# Substitutions in an antibody Fv against a bacterial response regulatory domain-containing protein

The target is a bacterial response regulatory domain-containing protein.

Target sequence: METIGKVLLVEAKKCDREVLPKLLKCLGFQTIVAENTEEALSLLKSNEGNKIDAILLSVEILNTNALDLIEWLRKRHKDDEIIISSCEPLDELLCNTLGVAFVQKPITNFKTIDIALSNAILNRKARSQK

Starting Fv, numbered sequentially along each chain: VH: EVQLVQSGAEVKKPGSSVKVSCKASGYTFTDYPINWVRQAPGQGLEWMGEIYPLVDYTFYAQKFQGRVTITADKSTSTAYMELSSLRSEDTAVYYCARLVKTEYSIYSFDYWGQGTTVTVSS VL: DIQMTQSPSSLSASVGDRVTITCRISENVGNNLAWYQQKPGKAPKLLIYAADKLEDGVPSRFSGSGSGTDFTLTISSLQPEDFATYYCQHPSLDTVTFGQGTKLEIK

Computed backbone of the complex, before any changes:
């Protein structure tokens, strides 16, 4: 299956870092994995960051580090390239207020994550064509 | 050459179970989901469910939930579909098919098995 | 629940005719629609994916069009091997829906 885009997966849980890349591969995405937002920012600022098409930030609850990453992207007009996935229902309301894509955990419908990531990649491609 | 080769025809009694195999070759089995579709005599195509072998995740059509079990053996590149509590209405040809994703959330079944006829009669 | 209705359910045509088959879907699926050909006793064969893209090895007389809820399969000049049943399909990841089929017969 030909890859559709490269996703930066930010995931602190080891078991999810092992499973989620396989799921994303089944959906046609290539992944780069970061254990936390600090590592994710380092990758985004590097030459490898130029090749990242979308970001999936997987957390149990939104925290200050996640909000800082969102703000860093927003200053660059790239906050439409990140998807937040969280266990906390109130985080959905916050993401809606911020205009940031959200996927509720547990992920029981692969179409939801596929559509969200595909939209993020399309947002980036549309921006790159100007 | 991609191939999906299914097990042979089965004749079953009502109330029993059937297990159909689908052996994949010519590609990396764990890279593509396998779907199961059936077709009763003179009828259209009816989706039953799918499996993602790499992560061992399955999804079932609501109609078959509780009666169908789809599994995969990565070591033999083989998917299986088991349908229990058989009725005469389950008489059909059962197909496996490979799911391919070609664009952003665009899918198709690009290769199909030859089909397995299951006849349920007293 | 997605409902897909093909029109017509059957038709008769002659070799060389232009044939159109339509598929109407109860909700907007963008271009996520495929078309299959099935001959008696055989498995279905993929013709068209993404509404309008020809699968490798499919003759150019086949074409697909439409988006959203209304889709069309066209055979520009019917050949003897094209007499078959045609199905549209919305093939999402965990929900797959087929149209009821259109049987194309020789006149």
């Amino acid at each position: 299956m030909e890859t559709i885009g490269k996703v930066l997966l930010v995931e602190a849980k080891k078991c999810d870092r092992e499973v989620l890349p396989k799921l994303l591969k089944c959906l046609g995405f290539q992944t780069i994995v970061a254990e936390n937002t600090e590592e994710a920012l380092s990758l985004l600022k590097s030459n490898e960051g130029n090749k990242i098409d979308a970001i999936l930030l997987s957390v149990e609850i939104l925290n200050t580090n996640a909000l800082d990453l969102i703000e860093w992207l927003r200053k660059r007009h790239k906050d439409d390239e990140i998807i937040i996935s969280s266990c906390e229902p109130l985080d959905e309301l916050l993401c809606n207020t911020l205009g940031v894509a959200f996927v509720q955990k547990p992920i029981t419908n692969f179409k939801t994550i596929d559509i969200a990531l595909s939209n993020a990649i399309l947002n980036r491609k549309a921006r790159s064509q100007k | 050459e991609v191939q999906l080769v299914q097990s042979g025809a089965e004749v079953k009694k009502p109330g029993s179970s059937v297990k159909v195999s689908c052996k994949a070759s010519g590609y990396t089995f764990t890279d593509y989901p396998i779907n199961w579709v059936r077709q009763a005599p003179g009828q259209g195509l009816e989706w039953m469910g799918e499996i993602y072998p790499l992560v061992d995740y399955t999804f079932y059509a609501q109609k078959f939930q509780g009666r169908v079990t789809i599994t995969a053996d990565k070591s033999t590149s083989t998917a299986y579909m088991e349908l229990s509590s058989l009725r005469s209405e389950d008489t059909a040809v059962y197909y496996c098919a490979r799911l391919v994703k070609t664009e952003y959330s665009i899918y198709s079944f690009d290769y199909w098995g030859q089909g397995t006829t299951v006849t349920v009669s007293s | 629940d997605i409902q897909m209705t093909q029109s017509p359910s059957s038709l008769s045509a002659s070799v060389g005719d232009r044939v159109t088959i339509t598929c109407r879907i109860s909700e907007n699926v963008g271009n996520n629609l495929a078309w299959y050909q099935q001959k008696p006793g055989k498995a279905p064969k993929l013709l068209i994916y993404a509404a309008d893209k020809l699968e490798d090895g499919v003759p150019s007389r086949f074409s697909g069009s439409g988006s959203g809820t209304d889709f069309t399969l066209t055979i520009s000049s019917l050949q003897p091997e094209d007499f078959a049943t045609y199905y549209c399909q919305h093939p999402s990841l965990d929900t797959v829906t087929f149209g009821q089929g259109t049987k194309l017969e020789i006149k």

All structures and outcomes here come from computation, and none has been measured.

## 1. Heavy E103→D and Y107→F

With heavy E103→D and Y107→F, the variant ranks lower than the starting Fv, which remains the template. Heavy E103 only grazes target I4, whereas heavy Y107 hydrogen-bonds to target D114. Phenylalanine lacks the hydroxyl for that bond, a plausible cause of the decline. However, the variant cannot be placed reliably on the target, and the two effects cannot be separated.

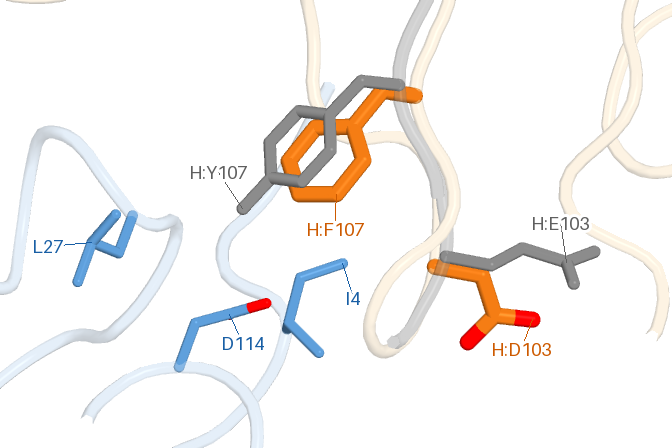
Heavy Y107→F and E103→D, with old side chains in gray, new ones in orange, and target I4, L27 and D114 in blue. Dashes in these pictures mark polar contacts in a single prediction; some don't hold up in repeat predictions, and the text doesn't count them.

## 2. Heavy K101→M

Heavy K101→M is computed to be unfavorable. In the template, this CDR-H3 lysine lies against target I4 and L27, hydrogen-bonds to the L27 backbone and forms a salt bridge with target D114. Methionine offers a similarly long, flexible chain without the charged amine. No dependable binding geometry emerges, which suggests that the polar interactions matter.

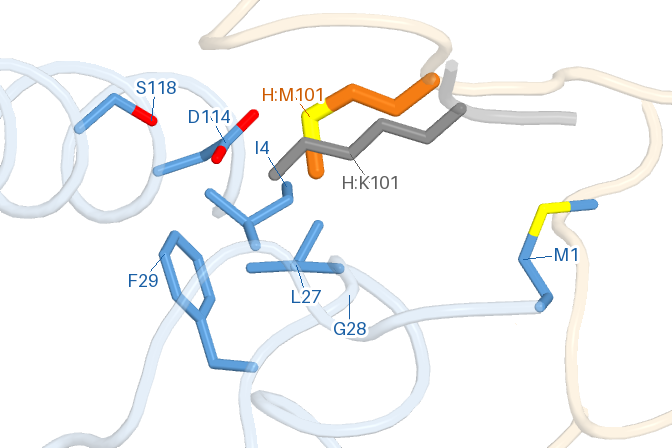
Heavy K101→M among target residues including I4, L27 and D114.

## 3. Heavy K101→I

Predicted affinity is lower with heavy K101→I, and the modelled complex is uncertain. Isoleucine is short and branched, and can reproduce neither the salt bridge to target D114 nor the hydrogen bond to target L27. Since two differently shaped nonpolar residues both fall short, hydrophobic contact alone seems insufficient here. The template keeps its lysine.

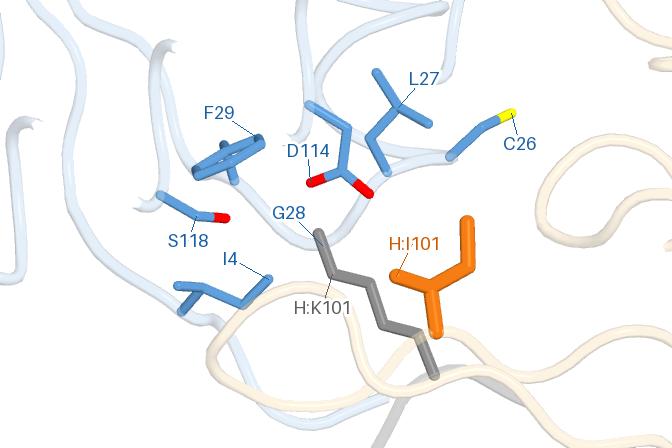
Heavy K101→I, with target I4, L27, F29 and D114 nearby.

## 4. Heavy V55→Q, K101→N, E103→L and Y104→L

Combining heavy V55→Q, K101→N, E103→L and Y104→L gives a poorer predicted binder, with no trustworthy placement. In the template, heavy V55 rests against target K22, and heavy Y104 spreads across target I4, S118, I121, L122 and K125. Leucine probably covers less of that patch than the ring does, while asparagine at heavy 101 cannot form the salt bridge. Any of the four could contribute, and none is retained.

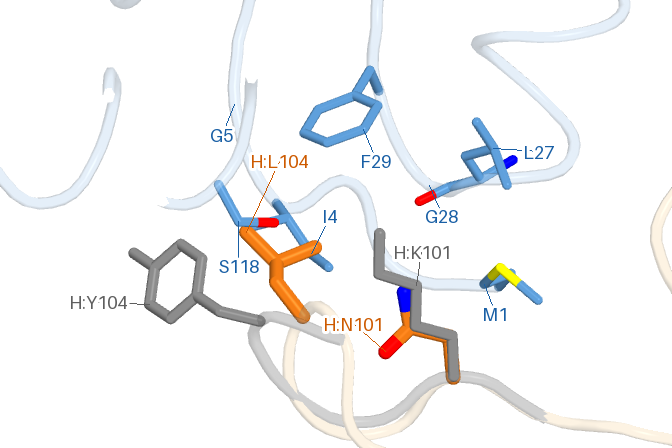
Heavy Y104→L and K101→N overlaid on the template's pose, near target I4, L27 and S118.

## 5. Light S92→K

The light S92→K variant is predicted to bind more weakly and is set aside. The small CDR-L3 serine sits against target K111, so a lysine would bring extra bulk and a like charge to that spot. Repulsion or crowding is a reasonable inference, although the variant's structure is too uncertain to show either.

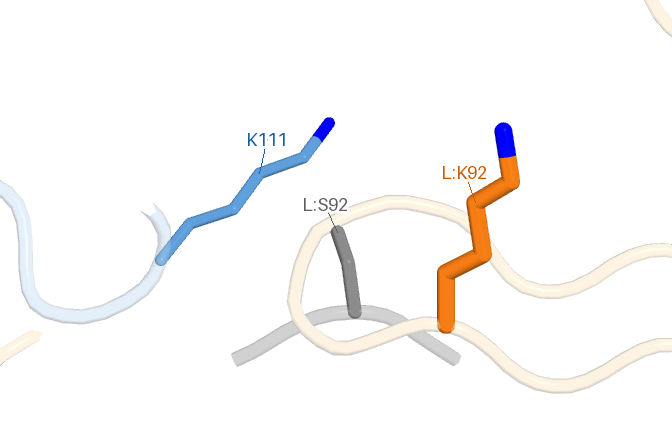
Light S92→K beside target K111.

## 6. Heavy D31→V and V55→W

Together, heavy D31→V and V55→W rank lower than the template. Valine removes the charge with which heavy D31, in CDR-H1, forms a salt bridge to target K25. In CDR-H2, tryptophan puts a large ring system where compact heavy V55 meets target K22. Either could explain why no clear binding mode is found, and both are dropped.

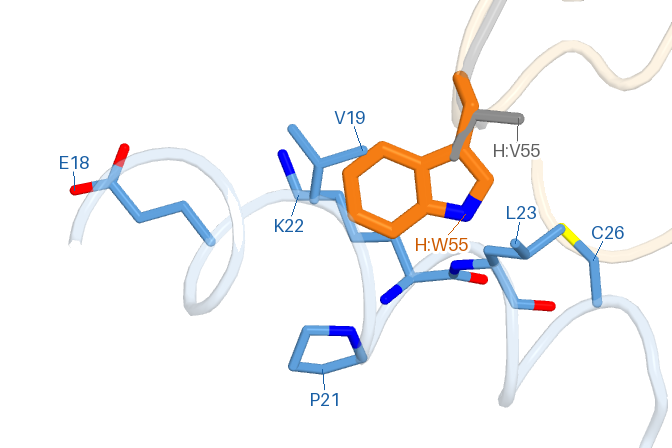
Heavy V55→W superimposed on the template's pose, near target V19, K22, L23 and C26.

## 7. Heavy Y57→W

Heavy Y57→W lowers predicted affinity, so the starting Fv stays as the template. The CDR-H2 tyrosine contacts target F110, while the tryptophan variant has no well-defined position on the target. The larger ring may be hard to accommodate: an aromatic partner does not necessarily call for more aromatic surface.

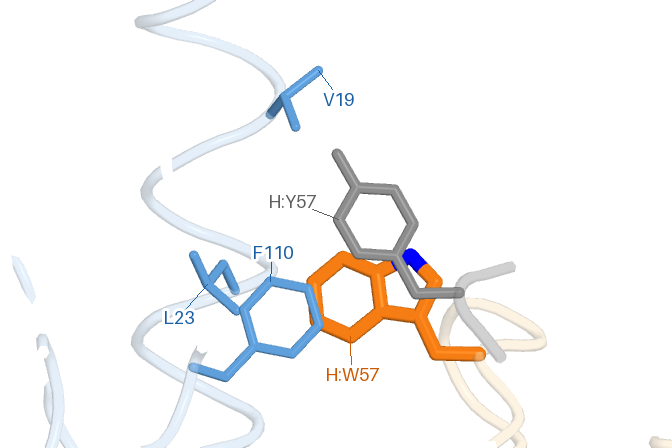
Heavy Y57→W with target V19, L23 and F110.

## 8. Heavy S105→L

With heavy S105→L, the Fv is predicted to bind more tightly and becomes the new template. The CDR-H3 serine hydrogen-bonds to target D114 and S118. Leucine gives up those bonds and instead nestles against target D114, I115 and S118, along one face of a helix. Next door, heavy Y104 gains a hydrogen bond to the backbone of target I4.

Hydrogen bonds at a protein surface often yield little, because water can supply them too. Covering the helix with a nonpolar side chain appears to be worth more here.

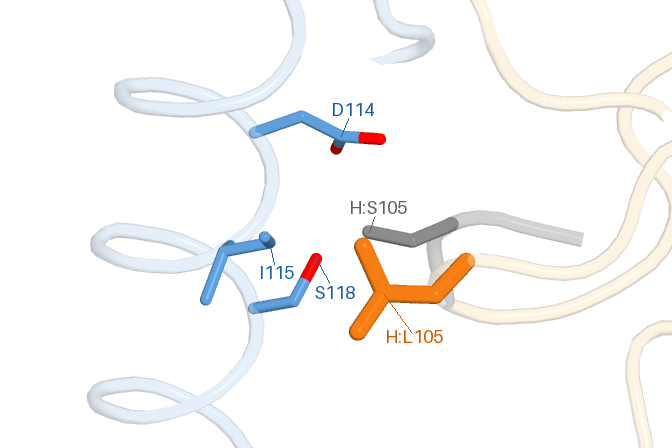
Heavy S105→L alongside target D114, I115 and S118.

## 9. Heavy Y52→V, L105→H and Y107→N, with light L93→R

The variant carrying heavy Y52→V, L105→H and Y107→N plus light L93→R ranks far lower and is discarded. In the template, heavy Y52 touches target C26 and F110, and light L93 touches target F110, K111 and D114. Heavy L105 covers the helix around target D114, to which heavy Y107 hydrogen-bonds. Shrinking both tyrosines and replacing both leucines with polar residues probably disrupts this whole cluster, but there is no reliable complex to show how.

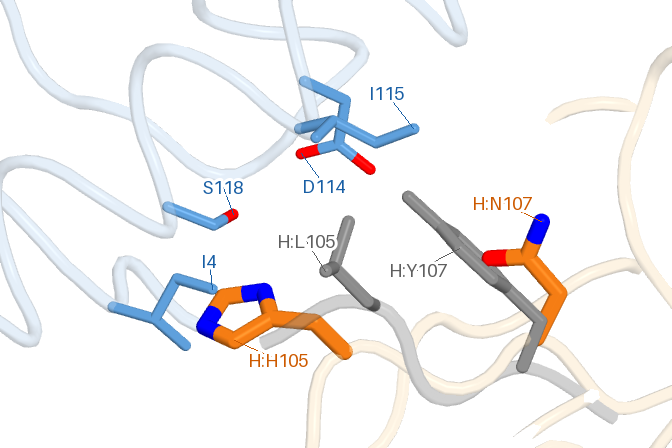
Heavy L105→H and Y107→N laid over the template's pose, with target I4, D114, I115 and S118.

## 10. Heavy V55→Y

On its own, heavy V55→Y is computed to be strongly unfavorable, leaving the binding geometry unresolved. The valine, which is kept, now lies against target K22, C26 and F110. A tyrosine ring may simply not fit there. That reading agrees with the glutamine and tryptophan variants, although both carry other substitutions.

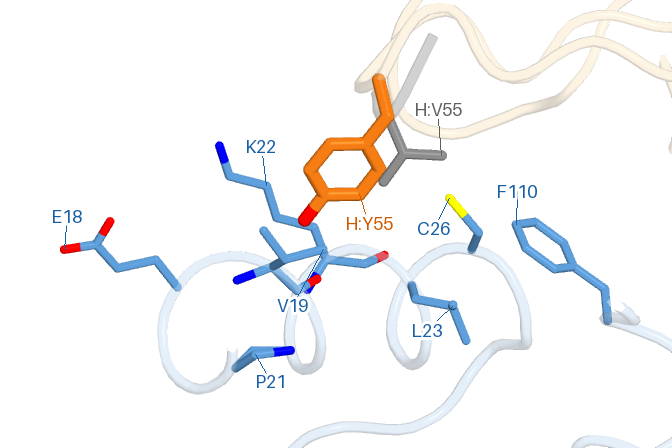
Heavy V55→Y overlaid on the template's pose, near target K22, L23, C26 and F110.

## 11. Heavy E103→R

Heavy E103→R makes a much poorer predicted binder, with no convincing placement, and is not adopted. The glutamate only brushes target I4, so direct contacts do not explain the size of the loss. Reversing the charge might disturb the shape of CDR-H3 or its longer-range electrostatics.

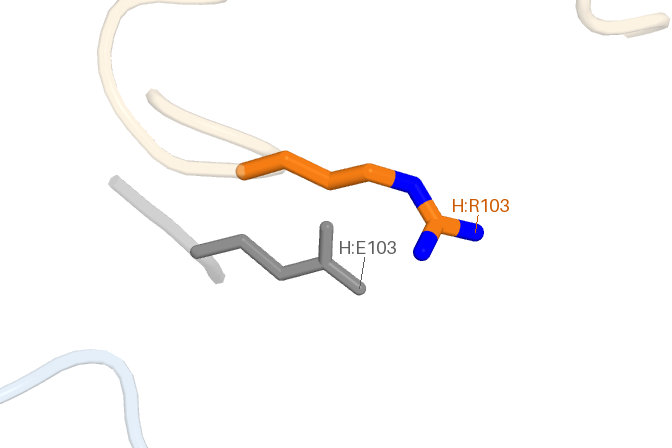
Heavy E103→R, with no target residue near enough to appear.

## 12. Heavy D31→W and K101→D

Predicted affinity is far lower with heavy D31→W and K101→D, and the template stands. Tryptophan forfeits the salt bridge to target K25, while aspartate puts a negative charge where the lysine pairs with target D114. The variant cannot be positioned with confidence. This fits the earlier losses at heavy 101, though the share due to heavy 31 is unknown.

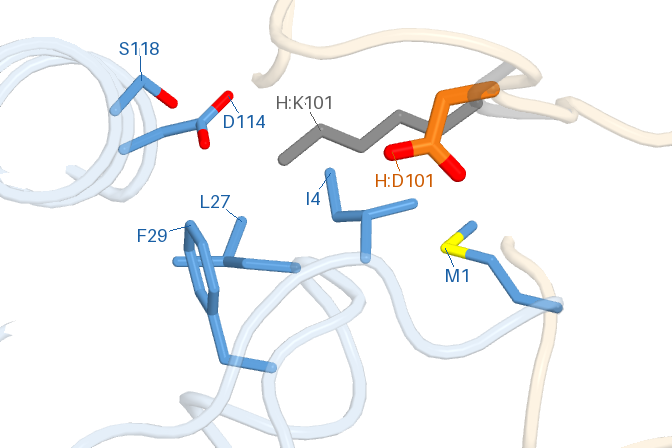
Heavy K101→D superimposed on the template's pose, near target M1, I4, L27 and D114.

## 13. Heavy Y57→V and L99→F

Heavy Y57→V with L99→F ranks about level with the template, which is kept. Valine preserves the contact with target F110, hinting that heavy 57 does not need a ring. In CDR-H3, heavy L99 skims target M1, and phenylalanine makes no lasting contact.

Other changes may offset one another. Heavy K101 gains a hydrogen bond to target S118 but leaves target I4. Target M1 gains a backbone hydrogen bond with heavy T102 and contact with heavy Y104, but loses heavy Y32. Heavy Y104 also loses its bond to the target I4 backbone.

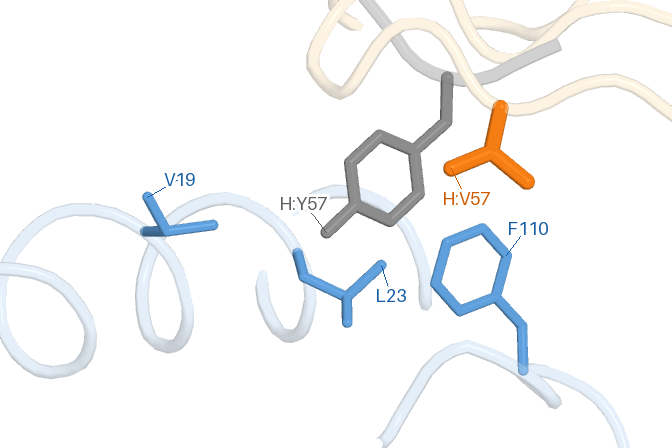
Heavy Y57→V near target V19, L23 and F110.

## 14. Heavy Y57→M and F59→T

Pairing heavy Y57→M with F59→T yields a much better predicted binder, which takes over as the template. Previously, both CDR-H2 rings lean on target F110. Methionine now runs along target loop residues I107, T108 and N109 as well as F110, while threonine lightly touches N109.

The Fv also shifts on the target. Heavy E50 gains a salt bridge to target K111, heavy P33 meets target F110, and heavy D31 meets target C26. Heavy Y32, L54 and V55 lose contact with target M1, C26 and F110, respectively. Replacing two rigid rings with slimmer side chains may permit this new seating, but neither substitution can be credited alone.

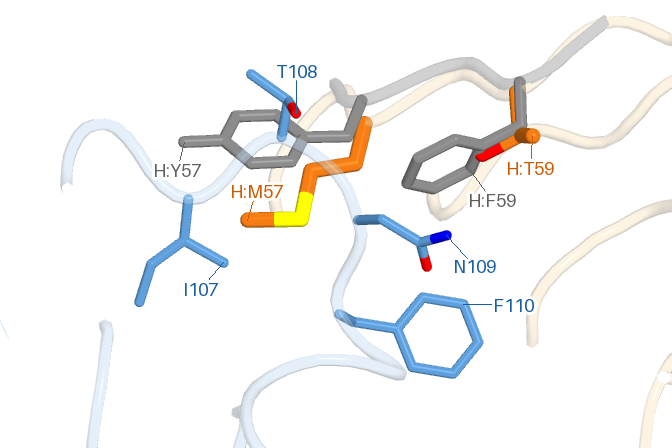
Heavy Y57→M and F59→T, with the previous template laid onto the new pose beside target I107, T108, N109 and F110.

## 15. Heavy Y52→F, T102→R and F109→W, with light V29→I

Predicted affinity is higher with heavy Y52→F, T102→R and F109→W plus light V29→I, and all four enter the template. Heavy F52 keeps the tyrosine's contacts with target L23 and F110 and adds target C26. Shedding the hydroxyl plausibly suits this nonpolar patch.

Heavy 102 only grazes target M1 before and after, and neither heavy 109 nor light 29 steadily contacts the target. Heavy F52 therefore offers the most visible explanation, although the others could act indirectly.

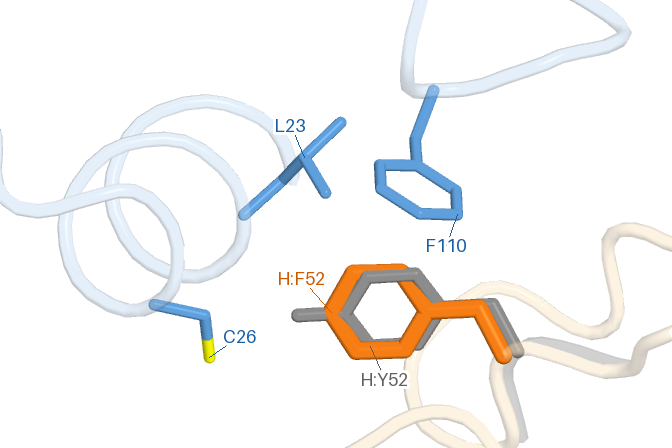
Heavy Y52→F with target L23, C26 and F110.

## 16. Heavy L54→F, V55→P, T58→V and Y107→R

With heavy L54→F, V55→P, T58→V and Y107→R, the Fv is predicted to bind far more weakly, and the template is unchanged. Heavy L54 and V55 both contact target L23, with L54 also reaching target K22, while heavy T58 scarcely meets target T108. Heavy Y107 now lies against target F110 and K111 while hydrogen-bonding to D114.

Proline and a bulky neighbor could distort CDR-H2, and arginine could be repelled by target K111. With no credible model of the complex, these remain possibilities.

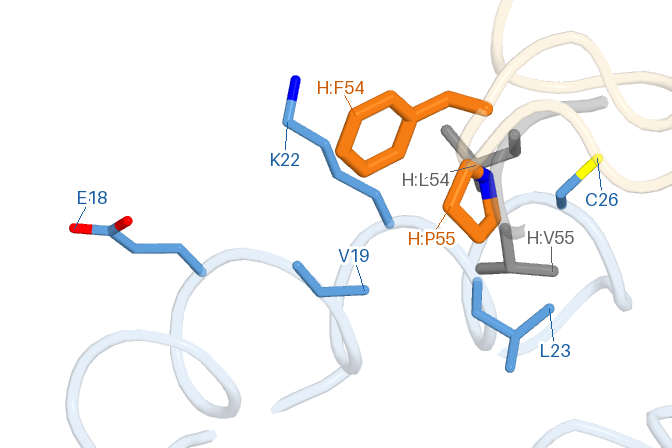
Heavy L54→F and V55→P near target V19, K22, L23 and C26.

## 17. Heavy F52→V and light L93→Y

The combination of heavy F52→V and light L93→Y ranks far lower and is not carried forward. Phenylalanine spans target L23, C26 and F110, whereas valine hardly reaches L23. Light Y93 keeps the leucine's backbone hydrogen bond to target N109 and its contacts with T112 and I115, but loses target K111.

Elsewhere, heavy D31 parts from target C26, heavy Y107 parts from target F110, and light S92 loses its backbone hydrogen bond to target K111. Removing bulk at one site while adding it at another seems to loosen the wider interface.

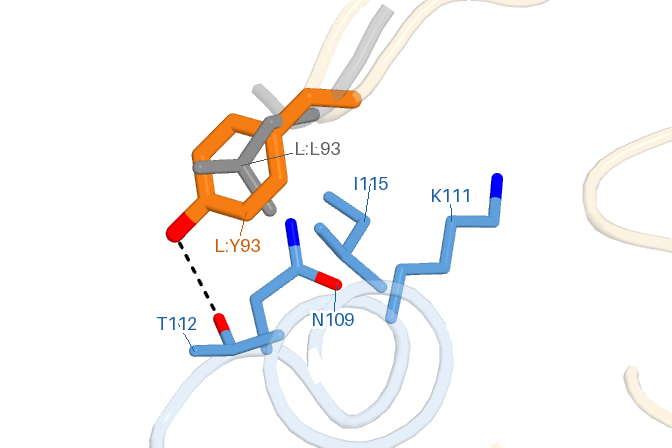
Light L93→Y beside target N109, K111, T112 and I115.

## What this target wants from a binder

Variant 15 is the best design overall and ranks far higher than the starting Fv. It carries heavy Y52→F, Y57→M, F59→T, T102→R, S105→L and F109→W, together with light V29→I.

Final sequence: VH: EVQLVQSGAEVKKPGSSVKVSCKASGYTFTDYPINWVRQAPGQGLEWMGEIFPLVDMTTYAQKFQGRVTITADKSTSTAYMELSSLRSEDTAVYYCARLVKREYLIYSWDYWGQGTTVTVSS VL: DIQMTQSPSSLSASVGDRVTITCRISENIGNNLAWYQQKPGKAPKLLIYAADKLEDGVPSRFSGSGSGTDFTLTISSLQPEDFATYYCQHPSLDTVTFGQGTKLEIK

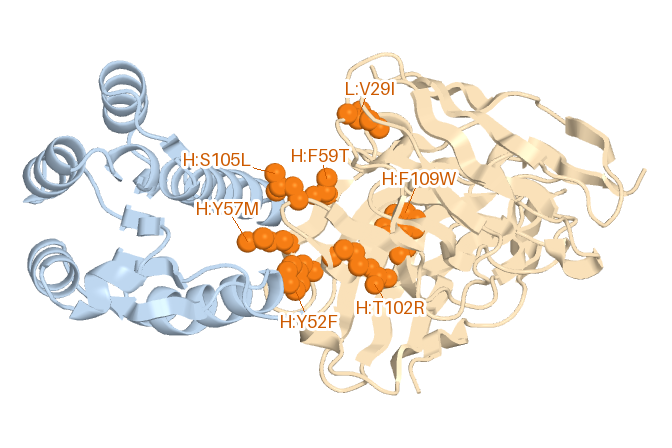
The final complex, with the target in pale blue, the Fv in pale orange, and side chains that differ from the start as orange spheres.

In CDR-H3, the predictions favor polar partners for target D114 with nonpolar packing around them. Heavy K101 supplies the salt bridge and heavy Y107 the hydrogen bond. Leucine at heavy 105 covers target I115 and S118, while the ring of heavy Y104 spans target I4, I121 and L122.

Around target L23, C26 and F110, they favor an aromatic ring at heavy 52 and modest aliphatic residues at heavy 54 and 55. Flexible heavy M57 paired with small heavy T59 engages the neighboring target loop, in a pose where heavy E50 pairs with target K111. Light S92 and L93 add backbone hydrogen bonds, and the leucine lies against target K111, T112 and I115.

The predictions disfavor removing the positive charge at heavy 101, placing arginine at heavy 103 or lysine at light 92, and introducing a large ring at heavy 55 or tryptophan at heavy 57. Each of these warnings has a single-substitution variant behind it, so they are firmer than preferences drawn only from combinations.